Biochemist: The target is a bacterial NIPSNAP domain-containing protein: MKAKVVEKVKFAPGKWKEAGALMKNFMEMAQKQGFPPVKIYGFISGGDVVQTLNFVTDWDSLGNMETVMDKMFSDPRMLEMMEKWSNVVESHEVSILKELSPEELGM

The starting binder is a nanobody: QVQLQESGGGLVQPGGSLRLSCAASGTISRFFLVGWYRQAPGKERELVASIAREGSTKYAESVEGRFTISRDNVKNTLYLQMNSLKPEDTAMYYCRDLYTHSWGQGTQVTVSS

Modelled complex:
């Protein structure tokens, strides 16, 4: 089953440079572990346009996602990176989505 | 959204034991890296123990040898066995899913004579 992962991150005011450095480290780790391309979206409109980003990855299967995520989160640096991350974001929400057809919705 | 629910806290005498549980509910409970944190009154929240999905663990120095973290990957349930409890272990204990950045509401552990 294909999956789309959307990670919505709202950043704490004044923490942009520290957050940027951490994001670079996360992205380097993700690339080494075989993540699919990460697409980054900002809001053109809405209340949090400057403070909120959406990071999107498309996975061919949940099984592949789980294998890659297990490797990433087994890295001994992950706990320290996550503690630092919590100091620079107000929230970080993860959604795992599947595509539905109109027929599945009775349309 | 993953919702986390802790249980197993309570009042116990020094030298006693408690076992905390954390169960996930909601759409997805994939515990790639999970842990227990605690916060005593007037102190900052601190990591107590963590466990990766494939079983590797880390412990705070203050609890090593007394506490054991474990997980049931079929149920996606996290456990913390706390032995030889001391008054200094008194705190609110939270489970955290580091992938979804989710926290539970906490369960109180009070160690006093």
């Amino acid at each position: 089953m294909k999956a789309k992962v959307v990670e919505k991150v709202k950043f704490a005011p004044g923490k942009w440079k520290e957050a940027g450095a951490l994001m670079k480290n996360f992205m380097e780790m993700a690339q080494k572990q075989g993540f699919p391309p990460v697409k980054i979206y900002g809001f053109i409109s809405g209340g949090d346009v400057v403070q909120t980003l959406n990071f999107v990855t498309d996975w061919d299967s949940l099984g592949n996602m789980e294998t890659v995520m297990d490797k990433m989160f087994s890295d001994p640096r992950m706990l320290e990176m996550m503690e630092k991350w919590s100091n620079v974001v107000e929230s970080h929400e993860v959604s795992i989505l599947k595509e539905l057809s109109p027929e599945e919705l009775g349309m | 959204q993953v919702q986390l629910q802790e249980s197993g806290g309570g009042l116990v005498q020094p030298g006693g034991s408690l076992r905390l549980s954390c169960a996930a509910s909601g759409t997805i409970s994939r515990f790639f890296l999970v842990g227990w944190y605690r916060q005593a009154p007037g102190k900052e929240r601190e990591l107590v123990a963590s466990i990766a999905r494939e079983g590797s663990t880390k412990y705070a120095e203050s609890v090593e040898g007394r506490f054991t973290i474990s997980r049931d990957n079929v149920k996606n349930t996290l456990y913390l066995q706390m032995n030889s409890l001391k008054p200094e272990d008194t705190a609110m204990y939270y489970c955290r899913d580091l992938y979804t950045h989710s926290w539970g509401q906490g369960t109180q552990v009070t160690v006093s004579s």

How does it sit?

Structural biologist: Its CDR loops cover a helical face, including target Met69, Phe73 and Leu79, and reach strand residues His92, Val94 and Ile96. Binder arginines pair with target Glu66 and Glu83. All structures and outcomes here are computed, not measured. Numbering is sequential, without an antibody scheme.

Biochemist: Take S29R/E54V. Binder Ser29 in CDR1 has no stable partner, while Glu54 in CDR2 hydrogen-bonds to target Ser74. Can this be regarded as beneficial?

Structural biologist: Yes, predicted binding improves, and this becomes the working design. Arg29 finds no lasting contact, while Val54 rests against target Asp70. Removing a negative charge beside that aspartate may help, though either change could be responsible.

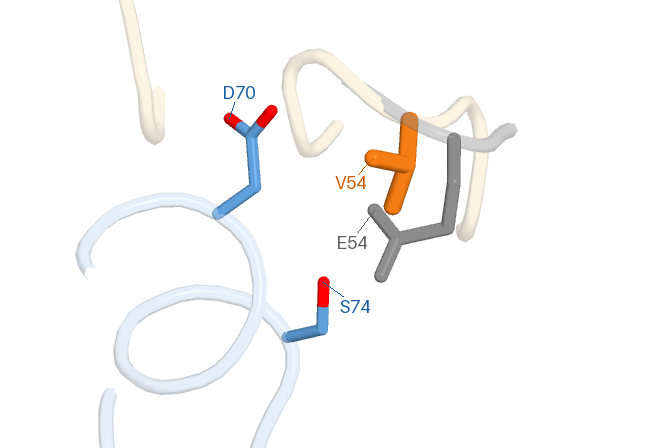
E54V beside target Asp70 and Ser74, with the old side chain gray, the new one orange and target residues blue. Dashes in these pictures mark polar contacts in a single prediction; the text counts only contacts that most of the models share.

Biochemist: In CDR1, Phe32 touches target Met65, Glu66, Met69 and Phe73, and Leu33 meets Phe73 and Leu79. CDR3's Tyr99 hydrogen-bonds to target Glu7 and contacts Met69, Phe73 and Val94. Does F32Y/L33F/Y99T weaken or strengthen the association?

Structural biologist: It is predicted to weaken it greatly. No reliable pose emerges, so I can only suspect that reshaping three neighbors of target Phe73 spoils the fit.

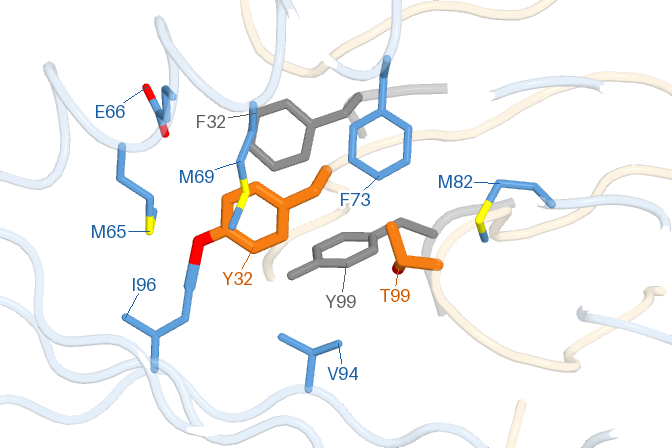
Y99T and F32Y near target Met69, Phe73 and Val94.

Biochemist: Should I expect R30L/S56V to boost binding? Binder Arg30 forms a salt bridge with target Glu66; Ser56 in CDR2 has no regular contact.

Structural biologist: Yes, a boost is predicted, and both changes carry forward. Leu30 lies against target Val94 and Ile96, while Val56 grazes Ser74. Covering those nonpolar strand residues plausibly outweighs the lost salt bridge.

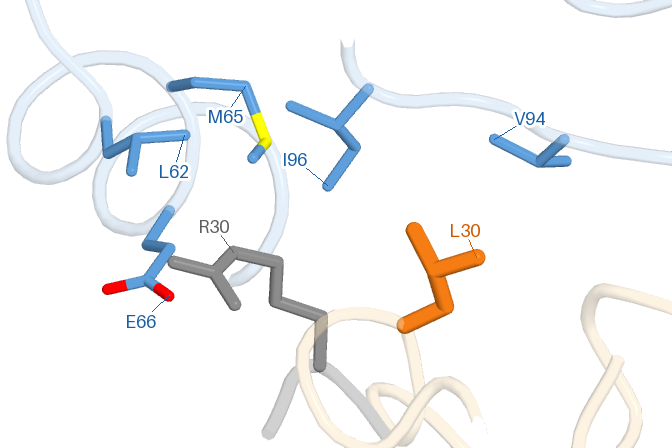
R30L near target Glu66, Val94 and Ile96.

Biochemist: In CDR2, Ala52 brushes target Phe73 and Ser74, and Arg53 pairs with Glu66 and Asp70. Is A52L/R53Y beneficial?

Structural biologist: No, it is predicted to be highly detrimental, with no dependable pose. Leucine may crowd the helix, and tyrosine cannot replace arginine's charge.

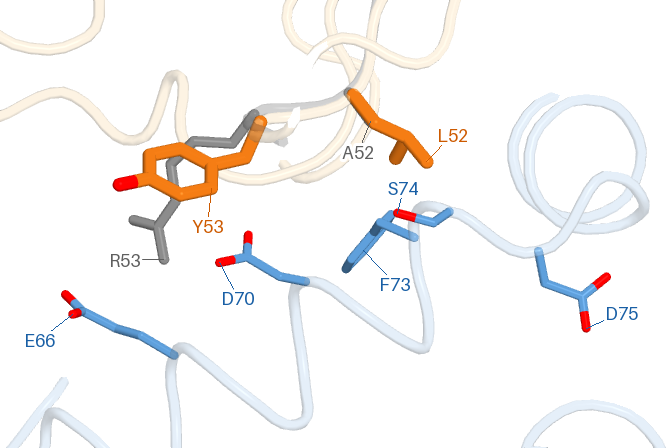
R53Y and A52L laid onto the working design's pose, near target Glu66, Asp70, Phe73 and Ser74.

Biochemist: Binder Tyr99 spans target Glu7 and the nonpolar patch, while His101 touches target Met82, Trp85 and Ser86. Does Y99K/H101T weaken or strengthen binding?

Structural biologist: It weakens predicted binding sharply. Lys99 forms a salt bridge with target Glu7 but leaves Met69 and Val94. Thr101 abandons the helix for a hydrogen bond to target Glu90's backbone. The polar gains apparently cannot repay the lost packing.

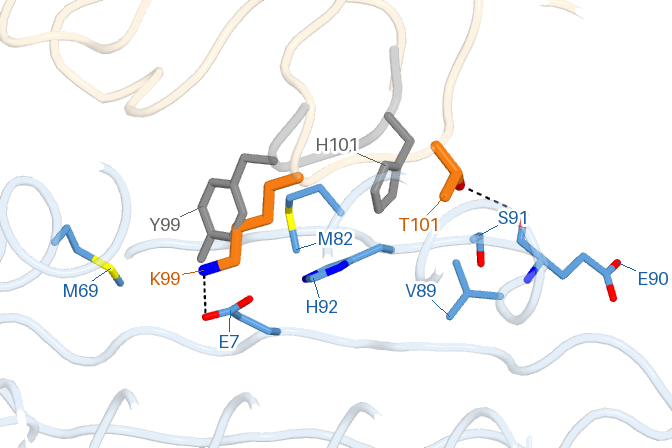
Y99K and H101T near target Glu7, Met69, Met82 and Glu90.

Biochemist: Should I expect a boost from H101L alone, replacing that same histidine against the helix?

Structural biologist: Yes, expect one, and it joins the working design. Leu101 keeps target Met82 and Ser86, and neighboring binder Thr100 now touches target Val94. A nonpolar leucine probably suits the methionine better than histidine does.

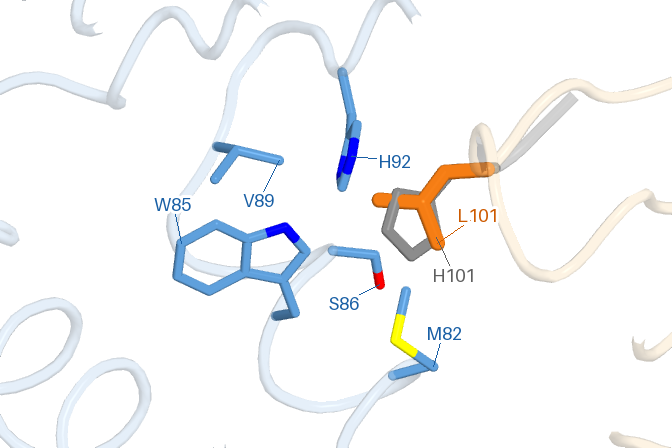
H101L near target Met82, Trp85 and Ser86.

Biochemist: In CDR2, Ser50 skims target Leu79, Lys58 leans on it, and Arg53 bridges Glu66 and Asp70. Would S50G/R53P/K58F benefit engagement?

Structural biologist: No, the prediction is far worse and gives no trustworthy pose. Proline removes the positive charge and restricts the backbone, while glycine may loosen the strand leading into the loop.

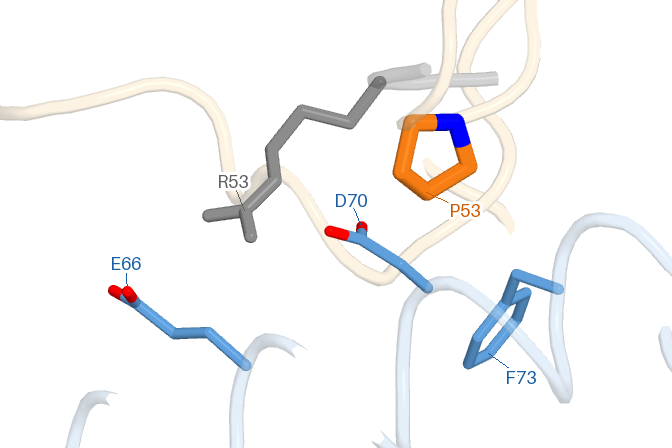
R53P laid onto the working design's pose, near target Glu66, Asp70 and Phe73.

Biochemist: Does F32V/K58A/Y99V weaken or strengthen the association? Both binder rings contact target Met69 and Phe73, and Lys58 contacts target Leu79.

Structural biologist: It weakens the modelled association severely. Val32 retains only target Met69 and Phe73, Val99 only Phe73, and Ala58 nothing persistent. The shorter side chains seem unable to cover this surface, and the hydrogen bond to Glu7 disappears.

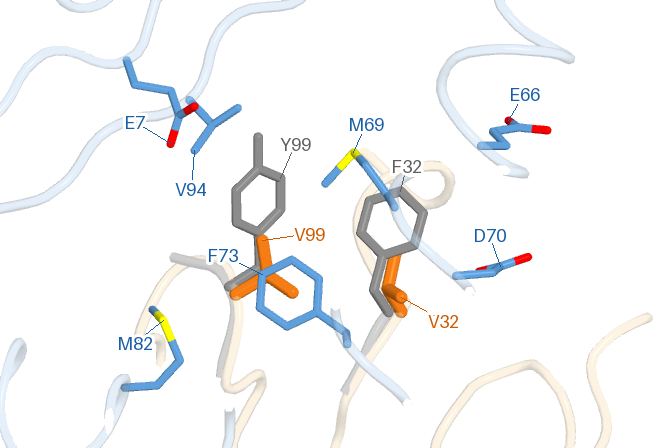
Y99V and F32V near target Glu7, Met69, Phe73 and Val94.

Biochemist: Binder Leu30 touches target Ile96, Leu98 touches target Leu79, and Tyr99 has its bond to Glu7. Should L30P/L98I/Y99R boost binding?

Structural biologist: No, expect a decline. Pro30 loses its contact, although Ile98 adds target Met82, and Arg99 pairs with Glu7 while still covering Met69, Phe73 and Val94. Proline may distort CDR1, or arginine may fit less well than a ring.

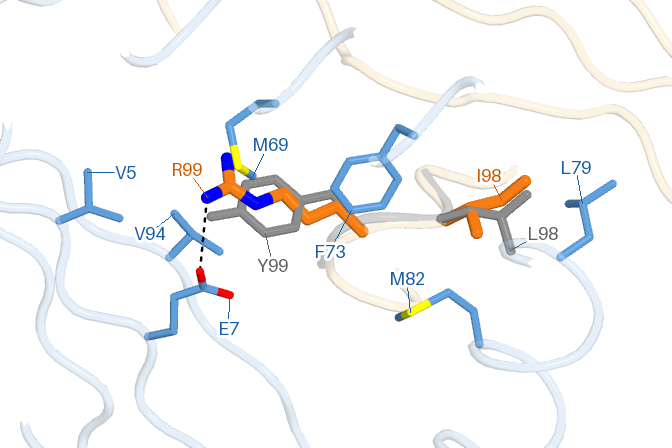
Y99R and L98I near target Glu7, Phe73, Leu79 and Met82.

Biochemist: Can F32Y/L101V be considered helpful? Binder Phe32 lies along the target helix from Met65 to Phe73, and Leu101 meets target Met82 and Ser86.

Structural biologist: No, it is computed to be detrimental. Tyr32 loses target Met65 and Glu66, and Val101 loses Met82. The added hydroxyl may shift the ring, while valine probably lacks the reach.

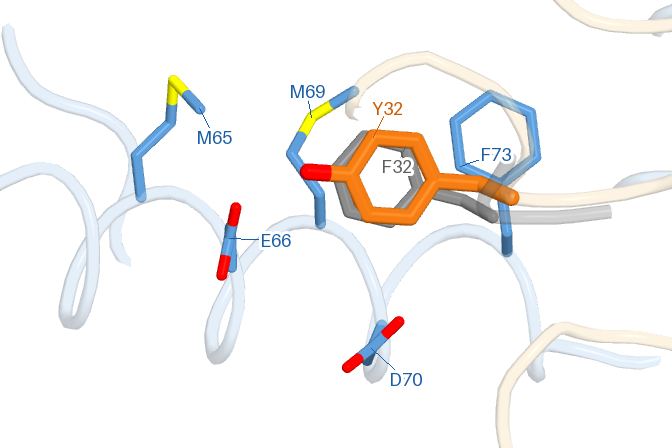
F32Y near target Met65, Glu66, Met69, Asp70 and Phe73.

Biochemist: Binder Leu30 and Thr100 touch target Ile96 and Val94, respectively, and Arg53 holds the acidic pair. Does L30V/R53Y/T100R weaken or strengthen binding?

Structural biologist: The prediction is that it weakens it. Val30 hardly reaches target Ile96, Tyr53 rests on Asp70 without either salt bridge, and Arg100 keeps Val94. Binder Arg29 gains a bridge to Asp70, seemingly too little compensation.

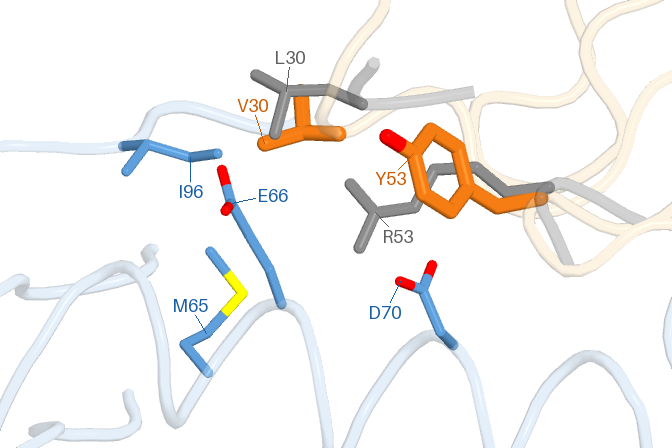
R53Y and L30V near target Glu66, Asp70 and Ile96.

Biochemist: Should I expect a boost from T100E, changing only the threonine against target Val94?

Structural biologist: No, expect essentially no difference, so Thr100 stays. Glu100 keeps the contact and hydrogen-bonds to Val94's backbone, but binder Gln1 loses its own bond to that backbone and its contact with target Glu93. It looks like an even trade.

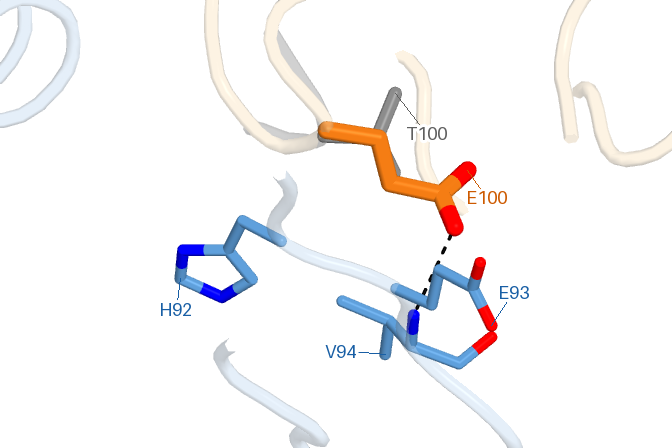
T100E near target His92, Glu93 and Val94.

Biochemist: Binder Val54 sits against target Asp70. Is V54Q beneficial?

Structural biologist: No, it is predicted to be inconsequential, and valine remains. Gln54 keeps Asp70 and hydrogen-bonds to target Ser74. That bond may merely replace ones both groups would make with water.

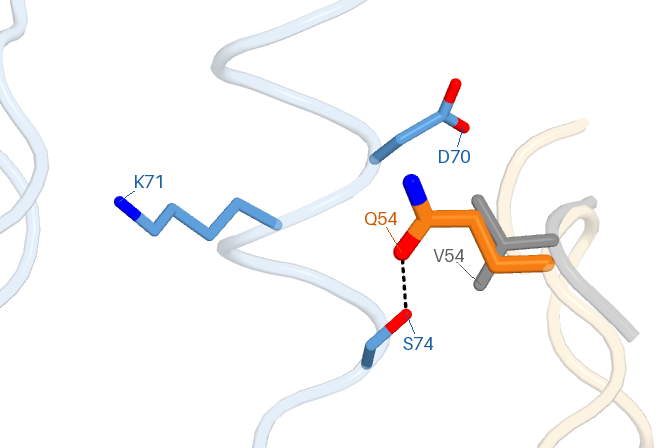
V54Q near target Asp70, Lys71 and Ser74.

Biochemist: Binder Arg29 now pairs with target Glu66, while Leu33 and Tyr99 both contact target Phe73. Does R29K/L33V/Y99V weaken or strengthen the association?

Structural biologist: It weakens it greatly in the predictions. Lys29 disengages, though Val33 retains target Phe73 and Leu79. Val99 makes only a backbone hydrogen bond to target His92. Losing tyrosine's packing and its bond to Glu7 probably contributes, alongside the missing salt bridge.

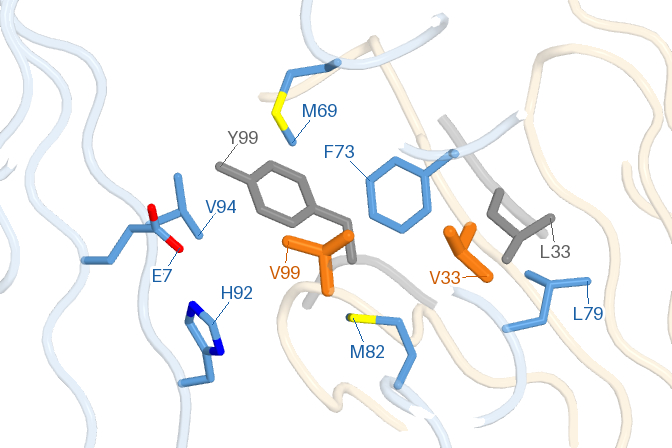
Y99V and L33V near target Glu7, Phe73, Leu79 and His92.

Biochemist: Should R29N/S50E boost binding? It replaces that arginine at target Glu66 and the serine grazing target Leu79.

Structural biologist: No, expect a steep decline. Asn29 and Glu50 scarcely touch those partners. Binder Leu47 and Lys58 also lose Leu79, and framework Tyr37 loses its hydrogen bond to target Glu83. Besides the broken salt bridge, an acid near Leu79 may disturb that edge of the interface.

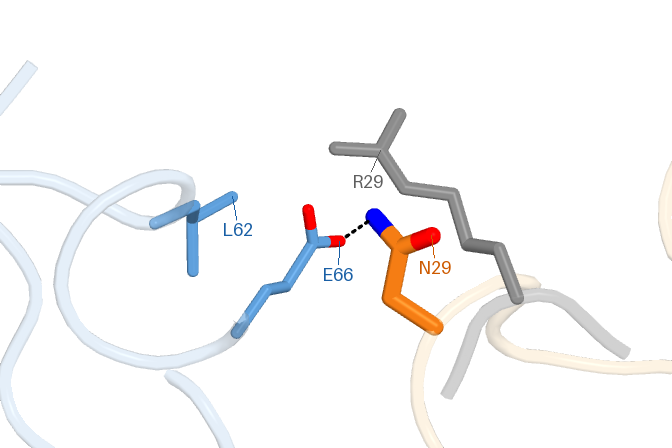
R29N near target Leu62 and Glu66.

Biochemist: Binder Leu33 covers target Phe73 and Leu79, and Arg53 pairs with Glu66 and Asp70. Can L33G/R53Y be regarded as beneficial?

Structural biologist: No, predicted binding is far poorer, and the pose is too uncertain to read. Presumably it is costly to remove a nonpolar side chain and a complementary charge together.

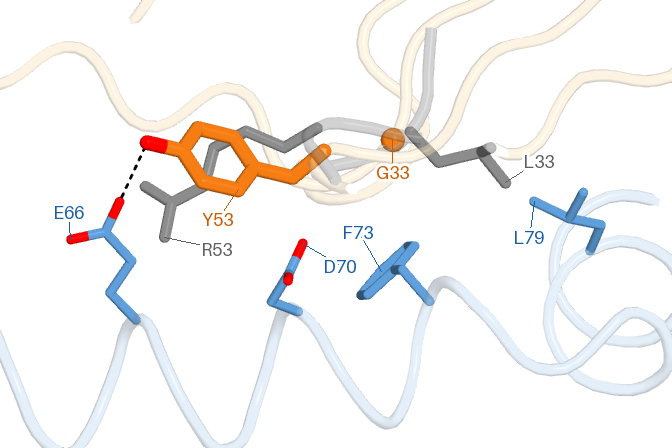
R53Y and L33G laid onto the working design's pose, near target Glu66, Asp70, Phe73 and Leu79.

Biochemist: Does A52S/L98F weaken or strengthen binding? Binder Ala52 lightly touches target Phe73 and Ser74, and Leu98 rests on target Leu79.

Structural biologist: Neither, by prediction, so the candidate is set aside. Ser52 hydrogen-bonds to Ser74, and Phe98 keeps Leu79. The larger ring finds no additional partner, and the new bond may only offset the cost of shedding water.

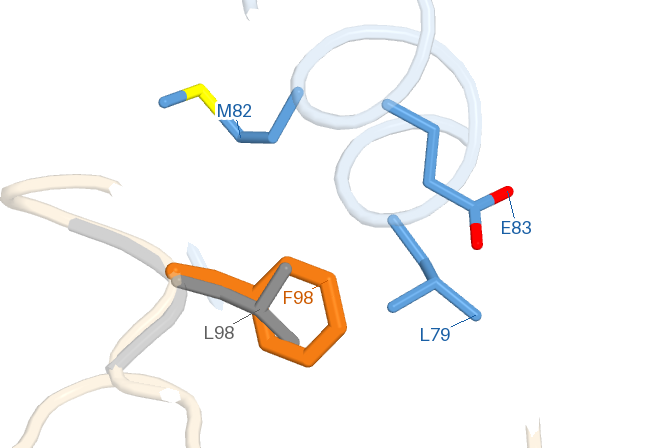
L98F near target Leu79, Met82 and Glu83.

Biochemist: In CDR1, Phe31 and Val34 have no consistent target contact; in CDR2, Lys58 touches target Leu79. Should I expect F31L/V34L/K58Q to boost binding?

Structural biologist: Yes, a boost is predicted, and all three enter the working design. Leu31 and Leu34 remain off the target, Gln58 keeps Leu79, and binder Ser50 settles against it too. Other contacts are lost, so the interface offers no clear explanation; an effect on loop shape is possible.

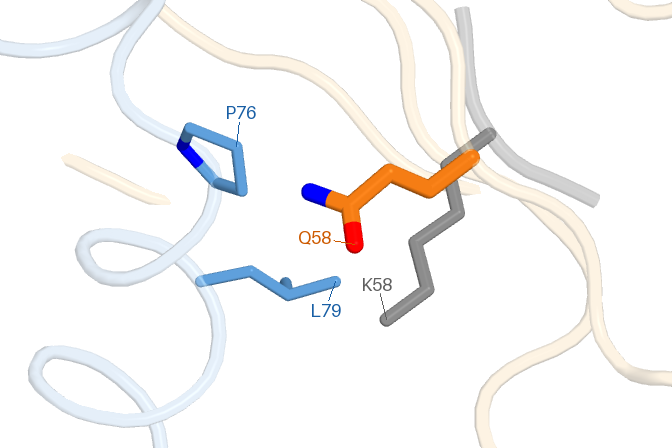
K58Q near target Pro76 and Leu79.

Biochemist: Binder Phe32 contacts target Glu66, Met69, Asp70 and Phe73, while Ala52 and Leu101 meet target Ser74 and Ser86, respectively. Is F32W/A52V/L101A beneficial?

Structural biologist: No, it is predicted to be detrimental. Trp32 keeps only Met69 and Phe73, Val52 shifts to Phe73, and Ala101 only brushes Ser86. Extra bulk at two sites and too little at the third may unsettle the fit.

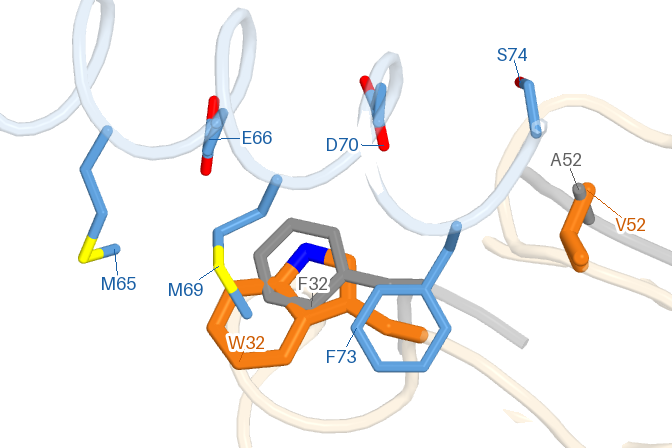
F32W and A52V near target Met69, Phe73 and Ser74.

Biochemist: Which design comes out best overall?

Structural biologist: The one carrying S29R/R30L/F31L/V34L/E54V/S56V/K58Q/H101L. It has a confidently modelled interface and is predicted to bind far better than the starting nanobody.

Its sequence is: QVQLQESGGGLVQPGGSLRLSCAASGTIRLLFLLGWYRQAPGKERELVASIARVGVTQYAESVEGRFTISRDNVKNTLYLQMNSLKPEDTAMYYCRDLYTLSWGQGTQVTVSS

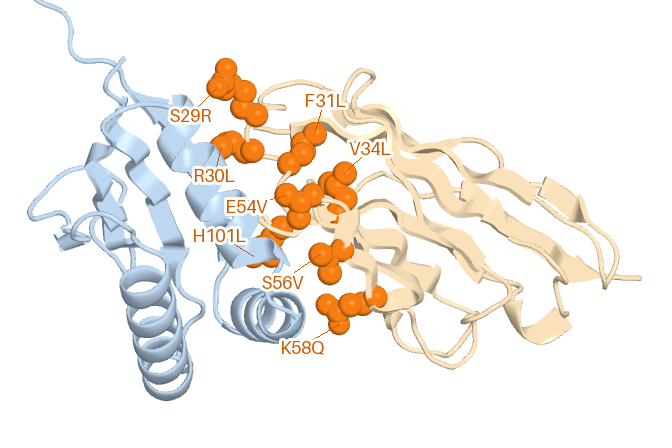
The final complex, with the target pale blue, the binder pale orange and side chains that differ from the start as orange spheres.

Biochemist: So what does this target want from a binder?

Structural biologist: The predictions favor a closely fitted nonpolar center. Binder Phe32, Leu33 and Tyr99 surround target Phe73 and extend over Met69, Leu79 and Val94, with the tyrosine also hydrogen-bonding to Glu7. Leucine is favored at binder position 30, facing the target's strands, and at 101, facing its helix. Only H101L shows its benefit in isolation.

Around that center, they favor binder arginines at 29 and 53 opposite the acidic patch of Glu66 and Asp70. Framework Tyr37 bonds to target Glu83, while binder Leu47, Ser50 and Gln58 gather around target Leu79. There is some latitude: valine or glutamine serves at binder position 54, threonine or glutamate at 100, and Ser52 with Phe98 is tolerated.

They disfavor candidates that replace the binder's rings at 32 or 99, resize Leu33, shorten Leu30 or Leu101, remove either arginine, or put branched bulk at 52 or an acid at 50. Those changes all come in combinations, so individual blame is uncertain. An added hydrogen bond or salt bridge is not by itself a reason to expect tighter binding, especially when it costs nonpolar packing.